Target: Bet v I/Major latex protein domain-containing protein, from *Oryza*

Target sequence: MEYMRRFHRHEIGSNQCNSFIAKHVRAPLQNVWSLVRRFDQPQIYKPFVRKCVMRGNVETGSVREIIVQSGLPATRSIERLEFLDDNEYILRGKFIGGDHMLKVIDGQPGTVVIESFVVDIPEENTKEDICYFVENLLRCNLRTLADVSEESLASPC

Starting binder sequence: DDADKIIIDVEQYLIDLFAKLDGSEKKELLKAFDKFLEEIDDDKNYRESLSKFIEELRKIVEEFLREERRR

Predicted complex (target, then binder):
Amino acid sequence: MEYMRRFHRHEIGSNQCNSFIAKHVRAPLQNVWSLVRRFDQPQIYKPFVRKCVMRGNVETGSVREIIVQSGLPATRSIERLEFLDDNEYILRGKFIGGDHMLKVIDGQPGTVVIESFVVDIPEENTKEDICYFVENLLRCNLRTLADVSEESLASPC
Amino acid sequence: DDADKIIIDVEQYLIDLFAKLDGSEKKELLKAFDKFLEEIDDDKNYRESLSKFIEELRKIVEEFLREERRR
């Protein structure tokens, strides 16, 4: 499978950064994808999400509203699903300051999840700090995804 | 203010909070984040490690907001 050719790539302006994170998950691809594709339920694996509200089906153009964990200021955010491909296992989401793409591939054994991103660097910030912070956010999400995927196998019916 | 609350995702929201911190606060938060990620990789006590990290984040943000209001 040519997952690398679908990596999010575009020209970087001087005030943007992009990178990617990969995580090996010890669970079958279909189990992992069944969680990643749930644009309507990001709280399954995103630890800073308490609840998601979305109307309608999960499809390109869908918009979800996120309620963040209590104790943080400003508790709502909105993201739009830009692309969902259940045959190639690709999901792309877009927000005001950037976008991100997840690709799920056969790990032989297990599954590899790759997430790439592009984000704007806010004023008075360095590319290094912002990129590192975002990488850690996404690394946290992917580790949670791996835990949930692997625990689902260990806890059958 | 109102525009920020209408159209951002959770990652953009967290990026915006981080970007407002000063250099020492940023380093403190990044260090806490690294520790959290190491803990969940090693000991598997995810719930406790997540709660500790969220509390550290809350403290850093509350102190930032408190200082911003004094100015």
């Amino acid at each position: 499978m040519e997952y690398m050719r679908r990596f999010h790539r575009h020209e970087i302006g001087s005030n943007q950064c992009n990178s990617f994170i990969a995580k090996h998950v010890r669970a079958p691809l279909q189990n992992v994808w069944s969680l990643v594709r749930r644009f309507d339920q990001p709280q399954i694996y995103k630890p800073f999400v308490r609840k998601c509200v979305m109307r309608g089906n999960v499809e390109t153009g869908s918009v979800r509203e996120i309620i963040v964990q209590s104790g943080l200021p400003a508790t709502r955010s909105i993201e739009r699903l830009e692309f969902l491909d259940d045959n190639e296992y690709i999901l792309r989401g877009k927000f005001i300051g950037g976008d991100h793409m997840l690709k799920v591939i056969d790990g032989q054994p297990g599954t590899v999840v790759i997430e790439s991103f592009v984000v704007d660097i806010p004023e008075e910030n360095t590319k290094e700090d912002i990129c590192y912070f975002v990488e850690n956010l996404l690394r946290c999400n992917l580790r949670t995804l791996a835990d949930v995927s692997e625990e689902s196998l260990a806890s059958p019916c | 203010d109102d525009a920020d609350k209408i159209i951002i995702d959770v990652e953009q929201y967290l990026i915006d909070l981080f970007a407002k911190l000063d250099g020492s606060e940023k380093k403190e938060l990044l260090k806490a984040f690294d520790k959290f990620l190491e803990e969940i990789d090693d000991d598997k006590n995810y719930r406790e490690s997540l709660s500790k990290f969220i509390e550290e984040l809350r403290k850093i943000v509350e102190e930032f907001l408190r200082e911003e209001r004094r100015r």

All structures and binding effects reported here were computed with a structure prediction model; none was measured in a laboratory.

## Design 1: positions 12, 19 and 58

Three mutations were made to the starting binder, the first working design: glutamine 12 to tyrosine, alanine 19 to leucine and arginine 58 to aspartate. In helix 1, Gln12 lay against the target's Phe95, while Ala19 touched Pro122 and hydrogen-bonded to Asn125 through its backbone. In helix 3, the Arg58 side chain bonded to the backbone of Ser70 and rested on Gly71.

The combination was predicted to be unfavorable for binding, and the working design was kept. The model gave no reliable placement for the variant, so its new contacts are unknown. Reversing the charge at position 58 may have contributed, but the three effects cannot be separated.

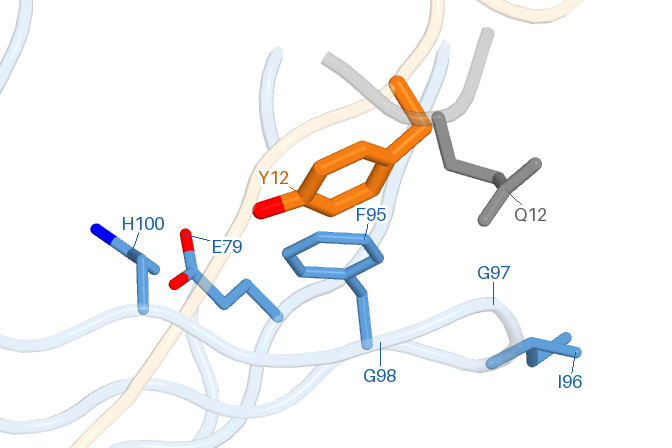
Close-up of glutamine 12 to tyrosine, the old side chain in gray and the new one in orange, near target residues Phe95, Ile96 and His100 in blue. Each close-up shows one of several predicted models, with close polar atoms joined by dashes; a bond that most other predictions lack is treated as absent in the text.

## Design 2: positions 13 and 30

Tyrosine 13 to tryptophan was paired with leucine 30 to proline. Tyr13, in helix 1, contacted the target's Val68 and Ala74, and its side chain hydrogen-bonded to the backbone of Pro73 and Ala74. Leu30, in helix 2, sat against Tyr132 and Phe133.

If both mutations were made, binding of this binder to the target would probably be compromised. The working design stayed unchanged. No dependable complex was modelled. Proline commonly disrupts helices, which is a likely contributor here, although the tryptophan was not tested separately.

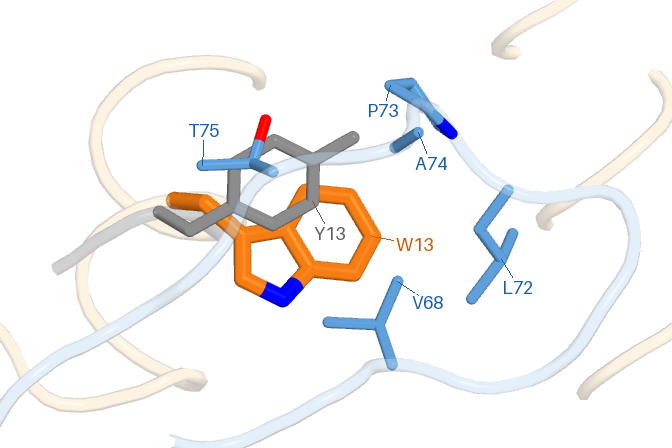
Close-up of tyrosine 13 to tryptophan, with target residues Val68, Pro73 and Ala74.

## Design 3: positions 9, 18 and 34

The mutations were aspartate 9 to glutamate, phenylalanine 18 to methionine and aspartate 34 to lysine. Asp9, in the loop before helix 1, paired backbone to backbone with the target's Ile78 and touched Phe95 and Glu79, the latter a residue of like charge. Phe18, in helix 1, contacted Asp129, Ile130 and Phe133. Asp34, in helix 2, hydrogen-bonded to Tyr132 and Asn136.

Of the two, the working design and the triple variant, the predicted better binder was the working design, which was carried on. The variant's pose was too uncertain to read. Lysine reversed the charge at position 34, one possible reason among three changes.

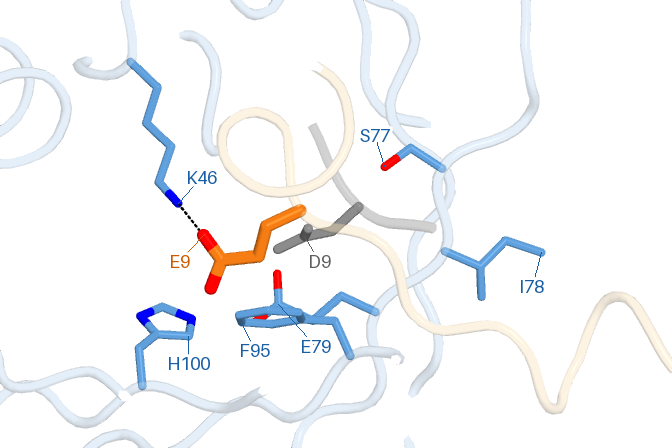
Close-up of aspartate 9 to glutamate, with target residues Ile78, Glu79 and Phe95.

## Design 4: positions 7, 11 and 19

Isoleucine 7 to histidine, glutamate 11 to aspartate and alanine 19 to serine were combined. Ile7, in the N-terminal loop, made only slight contact with the target's Ile78 and Ile96. Glu11, in helix 1, formed a salt bridge with Lys46, hydrogen-bonded to Asn141 and touched Leu137. Ala19 contacted Pro122 and used its backbone to bond to Asn125.

This set was predicted to be unfavorable for binding, so none of it was retained. The model did not settle on a trustworthy interface. Aspartate keeps the charge of glutamate but is shorter, which may have weakened the link to Lys46; the other two mutations remain possible causes.

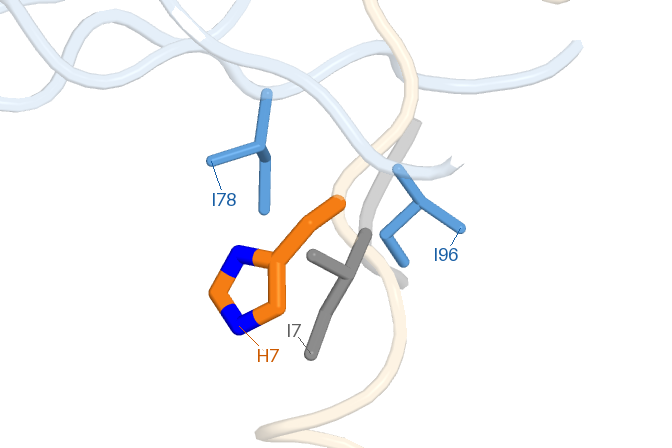
Close-up of isoleucine 7 to histidine, with target residues Ile78 and Ile96.

## Design 5: position 8

Isoleucine 8 to tyrosine was made alone. Ile8, in the N-terminal loop, touched the target's Ser77 and formed a backbone-to-backbone hydrogen bond with Ile78.

If this mutation were made, binding of this binder to the target would probably be untouched. The working design therefore remained as it was. Tyr8 kept the backbone bond and moved its contact to Ile96, while the binder's Ile6 gained contact with Ile78. The exchange of one contact for another may explain the small effect.

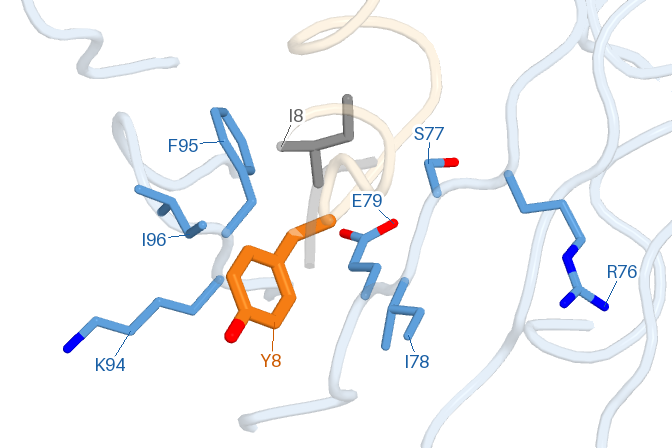
Close-up of isoleucine 8 to tyrosine, with target residues Ser77, Ile78 and Ile96.

## Design 6: position 30

Leucine 30 to asparagine replaced a nonpolar residue of helix 2 with a polar one. Leu30 lay against the target's Tyr132 and Phe133.

Of the two, the working design and the asparagine variant, the predicted better binder was neither, and the mutation was not carried forward. Asn30 kept Tyr132 but lost Phe133. Elsewhere, the binder's Phe33 gained Phe48, whereas Arg58 lost its bond to the backbone of Ser70 and Leu65 lost Pro73. The retained contact with Tyr132 may have helped limit the cost.

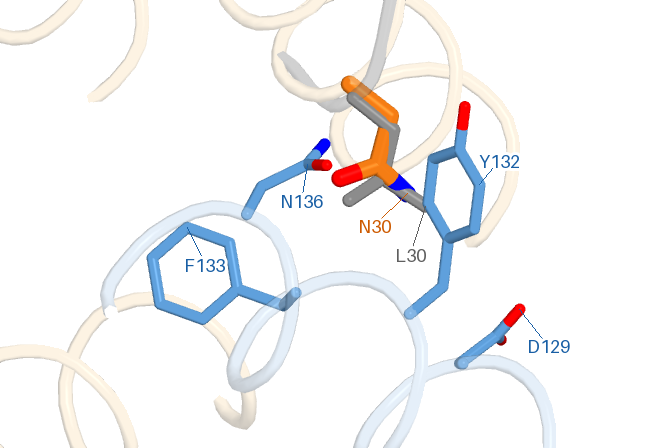
Close-up of leucine 30 to asparagine, with target residues Tyr132 and Phe133.

## Design 7: position 8

Isoleucine 8 to leucine tested a second side chain in the N-terminal loop. In the working design, Ile8 touched the target's Ser77 and shared a backbone-to-backbone hydrogen bond with Ile78.

The mutation was predicted to be neutral for binding, and isoleucine was retained. Leu8 contacted Ile96 instead and no longer showed the backbone bond. Leucine and isoleucine are similar in size and both nonpolar, a plausible reason for the small change.

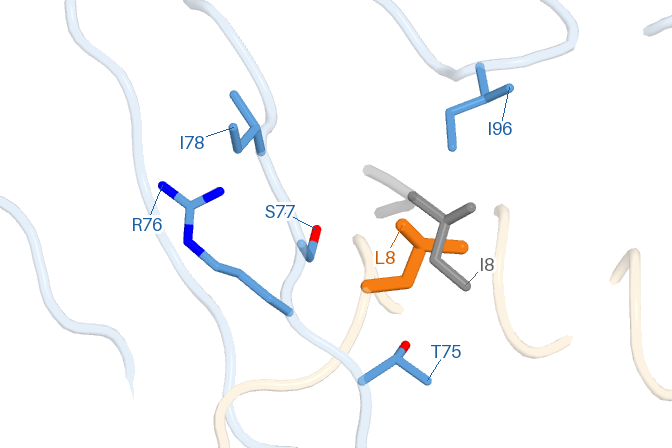
Close-up of isoleucine 8 to leucine, with target residues Ser77, Ile78 and Ile96.

## Design 8: positions 37 and 65

Leucine 37 to valine was joined by leucine 65 to asparagine. Leu37, in helix 2, contacted the target's Asn136 and Arg139. Leu65, near the end of helix 3, rested on Pro73.

If both mutations were made, binding of this binder to the target would probably be compromised. The working design was kept. No confident arrangement was available for comparison. Valine is smaller than leucine and asparagine is more polar, so either could have weakened nonpolar contact.

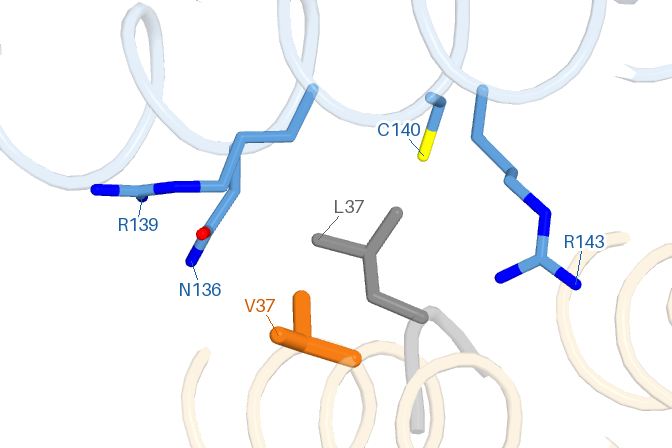
Close-up of leucine 37 to valine, with target residues Asn136, Arg139 and Cys140.

## Design 9: position 26

Lysine 26 to asparagine was a single mutation in helix 2. The Lys26 side chain hydrogen-bonded to the target's Asn125.

Of the two, the working design and the asparagine variant, the predicted better binder was the working design, so lysine stayed. The variant's interface could not be resolved with confidence. Asparagine is polar but shorter and uncharged; its reduced reach may have cost the bond to Asn125.

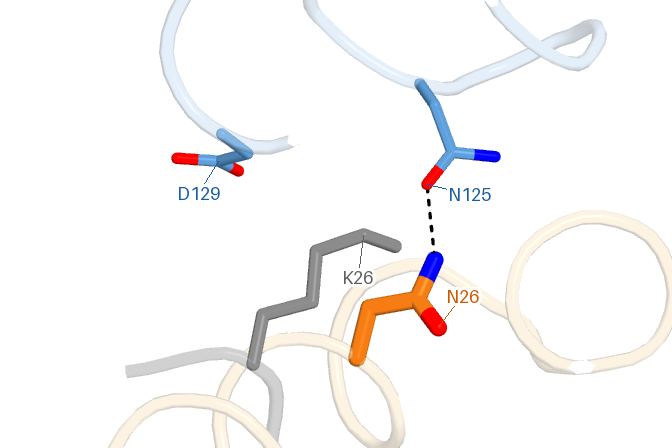
Close-up of lysine 26 to asparagine, with target residues Asn125 and Asp129.

## Design 10: positions 29 and 53

Leucine 29 to phenylalanine enlarged a residue in helix 2, while phenylalanine 53 to valine reduced one in helix 3. Leu29 touched the target's Phe133, and Phe53 touched Phe48.

The pair was predicted to be unfavorable for binding and was set aside. The modelled complex was too uncertain to show where either new side chain went. Replacing aromatic Phe53 with a smaller residue may have reduced contact with Phe48, but the change at position 29 could equally matter.

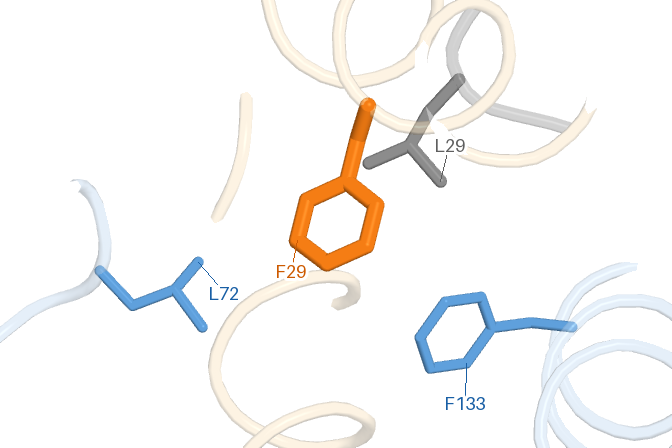
Close-up of leucine 29 to phenylalanine, with target residues Leu72 and Phe133.

## Design 11: positions 4, 8 and 15

Aspartate 4 to glycine, isoleucine 8 to tyrosine and isoleucine 15 to leucine were combined. Asp4, in the N-terminal loop, had no steady target contact. Ile8 touched the target's Ser77 and bonded to Ile78 through the backbone. Ile15, in helix 1, sat among Val119, Ile130, Phe133 and Val134.

If all three mutations were made, binding of this binder to the target would probably be greatly improved. This variant became the working design. Tyr8 now contacted Lys94, Phe95 and Ile96, and Asp9 gained hydrogen bonds to Lys94; Leu15 kept all four of its predecessor's contacts. Tyrosine 8 alone had been neutral, so the gain probably depended on another mutation or on the combination.

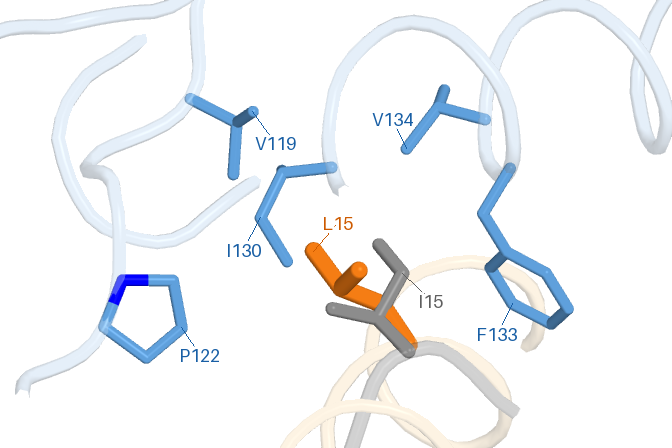
Close-up of isoleucine 15 to leucine, with target residues Val119, Ile130, Phe133 and Val134.

## Design 12: positions 2, 36 and 53

The new working design received aspartate 2 to leucine, phenylalanine 36 to tyrosine and phenylalanine 53 to leucine. Asp2, in the N-terminal loop, made no steady contact. Phe36, in helix 2, touched the target's Cys140, and Phe53, in helix 3, touched Phe48.

Of the two, the working design and the triple variant, the predicted better binder was the working design, which was retained. Tyr36 and Leu53 kept their predecessors' contacts, Leu2 made none, and the binder's Leu37 and Leu57 gained some. The contacts therefore do not explain the loss.

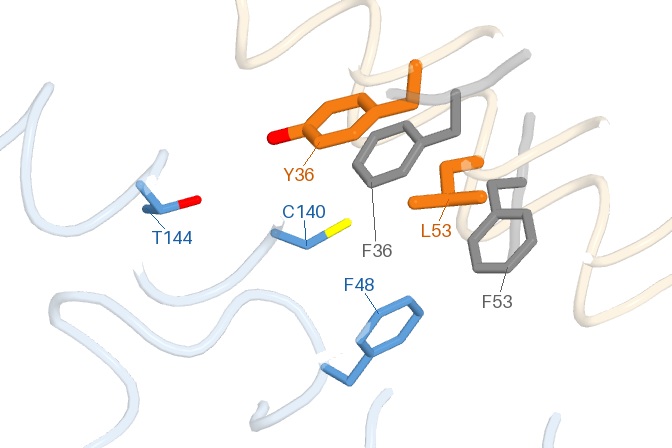
Close-up of phenylalanine 36 to tyrosine and phenylalanine 53 to leucine, with target residues Phe48 and Cys140.

## Design 13: positions 40 and 71

Isoleucine 40 to valine was paired with arginine 71 to glutamine. Ile40, in helix 2, touched the target's Arg143 and hydrogen-bonded to it through the backbone. Arg71, at the C-terminus, had no steady contact.

The pair was predicted to be strongly unfavorable for binding, and the working design was kept. Val40 preserved both interactions with Arg143, and Gln71 touched nothing. The visible differences lay far along the chain, where Tyr8 lost Lys94 and Phe95 and returned to Ser77. Why these mutations would cause that shift is unclear.

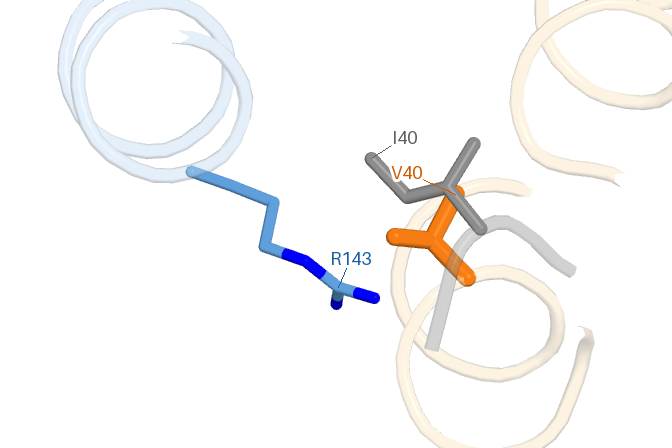
Close-up of isoleucine 40 to valine, with target residue Arg143.

## Design 14: positions 12, 13 and 33

Glutamine 12 to valine, tyrosine 13 to valine and phenylalanine 33 to threonine were made together. In helix 1, Gln12 contacted the target's Phe95 and Ile96 and its side chain bonded to the backbone of Ile96; Tyr13 touched Val68 and Ala74 and bonded to the backbone of Pro73 and Ala74. Phe33, in helix 2, contacted Phe133, Asn136, Leu137 and Cys140.

If all three mutations were made, binding of this binder to the target would probably be severely compromised. They were not adopted. The model offered no dependable pose. Valine cannot form side-chain hydrogen bonds, and threonine is smaller than phenylalanine, so polar and nonpolar contacts were probably lost together.

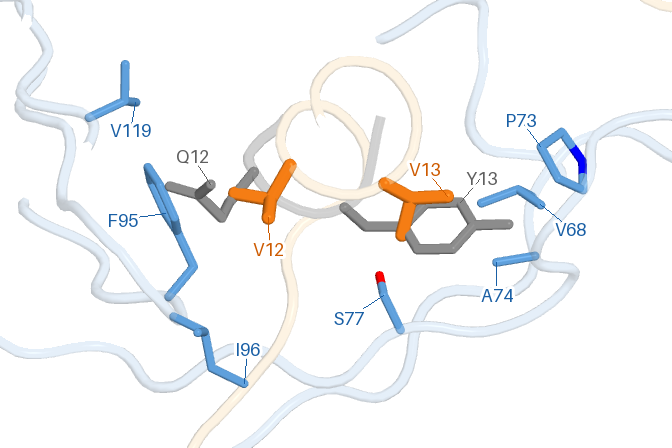
Close-up of tyrosine 13 to valine and glutamine 12 to valine, with target residues Val68, Pro73, Ala74, Phe95 and Ile96.

## Design 15: positions 5 and 40

Lysine 5 to phenylalanine accompanied isoleucine 40 to valine. Lys5, in the N-terminal loop, lay against the target's Ile78. Ile40, in helix 2, contacted Arg143 and bonded to it through the backbone.

Of the two, the working design and the double variant, the predicted better binder was by far the working design, which continued unchanged. With no reliable interface modelled, the loss cannot be assigned to either position or explained by contacts.

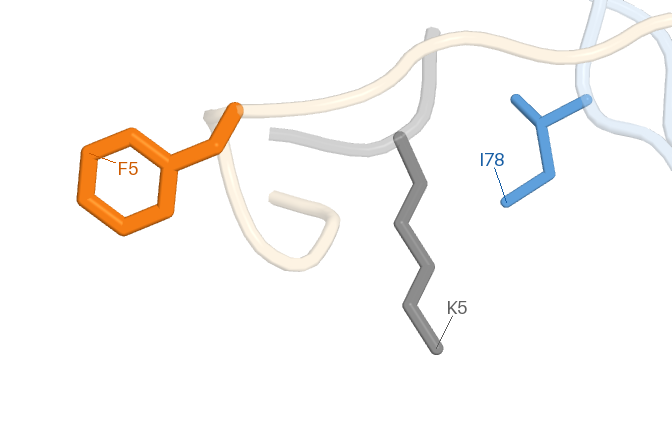
Close-up of lysine 5 to phenylalanine, with target residue Ile78.

## Design 16: position 50

Leucine 50 to glutamate placed a negative charge in helix 3. Leu50 had rested on the target's Pro47 and Phe48.

The mutation was predicted to be strongly unfavorable for binding, and leucine was retained. Glu50 still touched Pro47 but lost Phe48. In helix 1, Tyr13 lost its bond to the backbone of Pro73, and Leu17 lost contact with the same residue. A charged side chain is poorly suited to these nonpolar neighbors, the likely reason for the loss.

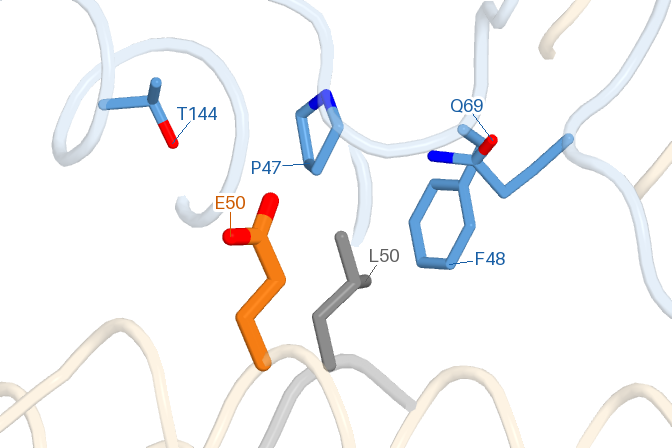
Close-up of leucine 50 to glutamate, with target residues Pro47 and Phe48.

## Design 17: positions 37 and 40

Leucine 37 to phenylalanine was combined with isoleucine 40 to valine, both in helix 2. Leu37 contacted the target's Asn136 and Cys140. Ile40 touched Arg143 and hydrogen-bonded to it through the backbone.

If both mutations were made, binding of this binder to the target would probably be improved. The variant became the working design. Phe37 kept both contacts and added Arg139, while Val40 retained only a light touch on Arg143. In helix 3, Tyr46 reached Asp147 and Arg47 formed a salt bridge with Glu151. The larger side chain at position 37 may have helped, though it was not tested alone.

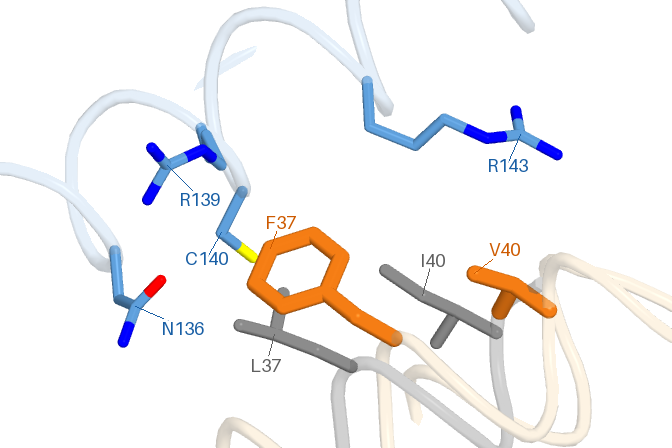
Close-up of leucine 37 to phenylalanine and isoleucine 40 to valine, with target residues Asn136, Arg139, Cys140 and Arg143.

## Design 18: positions 9 and 15

Aspartate 9 to threonine was paired with leucine 15 to arginine. Asp9, in the N-terminal loop, hydrogen-bonded to the target's Lys94 and His100 and touched Gly93 and Phe95, despite lying near like-charged Glu79. Leu15, in helix 1, contacted Val119, Ile130, Phe133 and Val134.

Of the two, the working design and the double variant, the predicted better binder was the working design, which was kept. Thr9 touched Glu79 and Phe95 without the former hydrogen bonds. Arg15 lost Val119 but bonded to the backbone of Asp120. Placing a charge among nonpolar residues may have been costly, as may losing the bonds of Asp9.

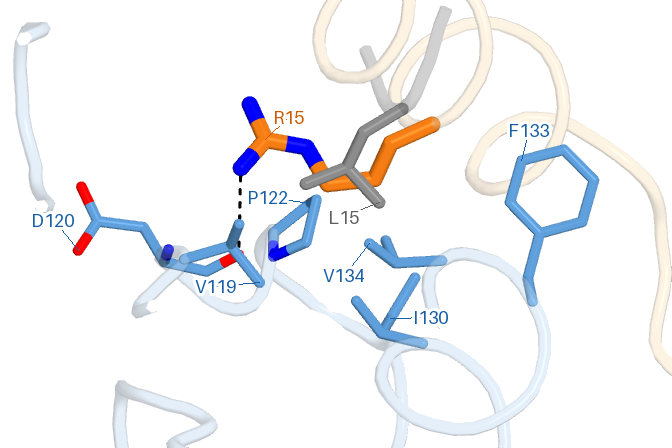
Close-up of leucine 15 to arginine, with target residues Val119, Asp120, Ile130, Phe133 and Val134.

## Design 19: position 3

Alanine 3 to phenylalanine was made alone. Ala3, in the N-terminal loop, had no steady contact with the target.

The mutation was predicted to be favorable for binding, and the variant became the working design. Phe3 also made no steady target contact, so the interface does not explain the gain.

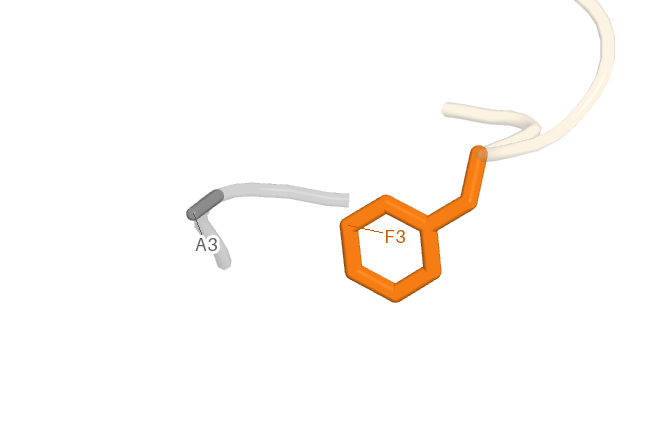
Close-up of alanine 3 to phenylalanine, with no target residue close enough to be drawn.

## Final design

The best design overall was the phenylalanine 3 variant, which also carried Gly4, Tyr8, Leu15, Phe37 and Val40. It was predicted to bind far better than the starting binder.

Final binder sequence: DDFGKIIYDVEQYLLDLFAKLDGSEKKELLKAFDKFFEEVDDDKNYRESLSKFIEELRKIVEEFLREERRR

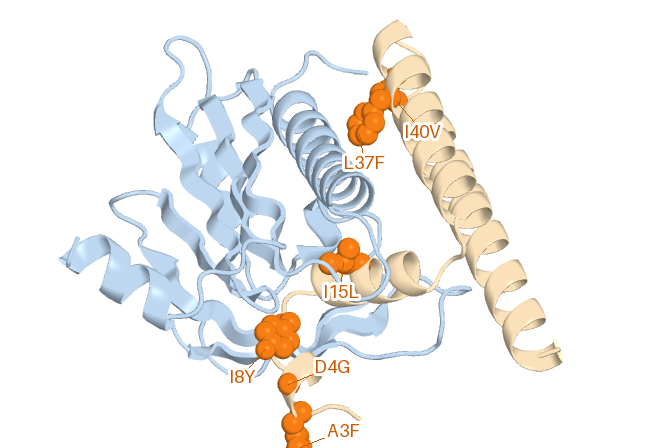
The whole final complex, with the target in pale blue, the binder in pale orange and the side chains that differ from the start as orange spheres.

## What this target favors in a binder

The predictions favor a nonpolar face on helix 1, with Leu14, Leu15 and Phe18 set against the target's Ile130, Phe133 and Val134. Arginine at position 15 and methionine at 18 appeared only in losing combinations, so their separate costs are unknown. In helix 3, Leu50 suits Pro47 and Phe48; glutamate there, tested alone, was strongly unfavorable.

Polar side chains are favored at particular points. Lys26 should be kept for Asn125, since asparagine alone was unfavorable. Asp9, Glu11, Gln12 and Tyr13 serve Lys94, Lys46, Ile96 and Pro73 respectively, and every variant replacing one of them lost, though always alongside other mutations.

Position 37 appears to favor a large nonpolar residue: phenylalanine occurred in an improved pair and smaller valine in a losing one. Valine 40 fared well only beside Phe37. Positions 8 and 30 are more tolerant, as tyrosine or leucine at 8 and asparagine at 30 were neutral alone; proline at 30 is best avoided as a helix risk. Phenylalanine 3 is favored by the predictions, for reasons the contacts do not show.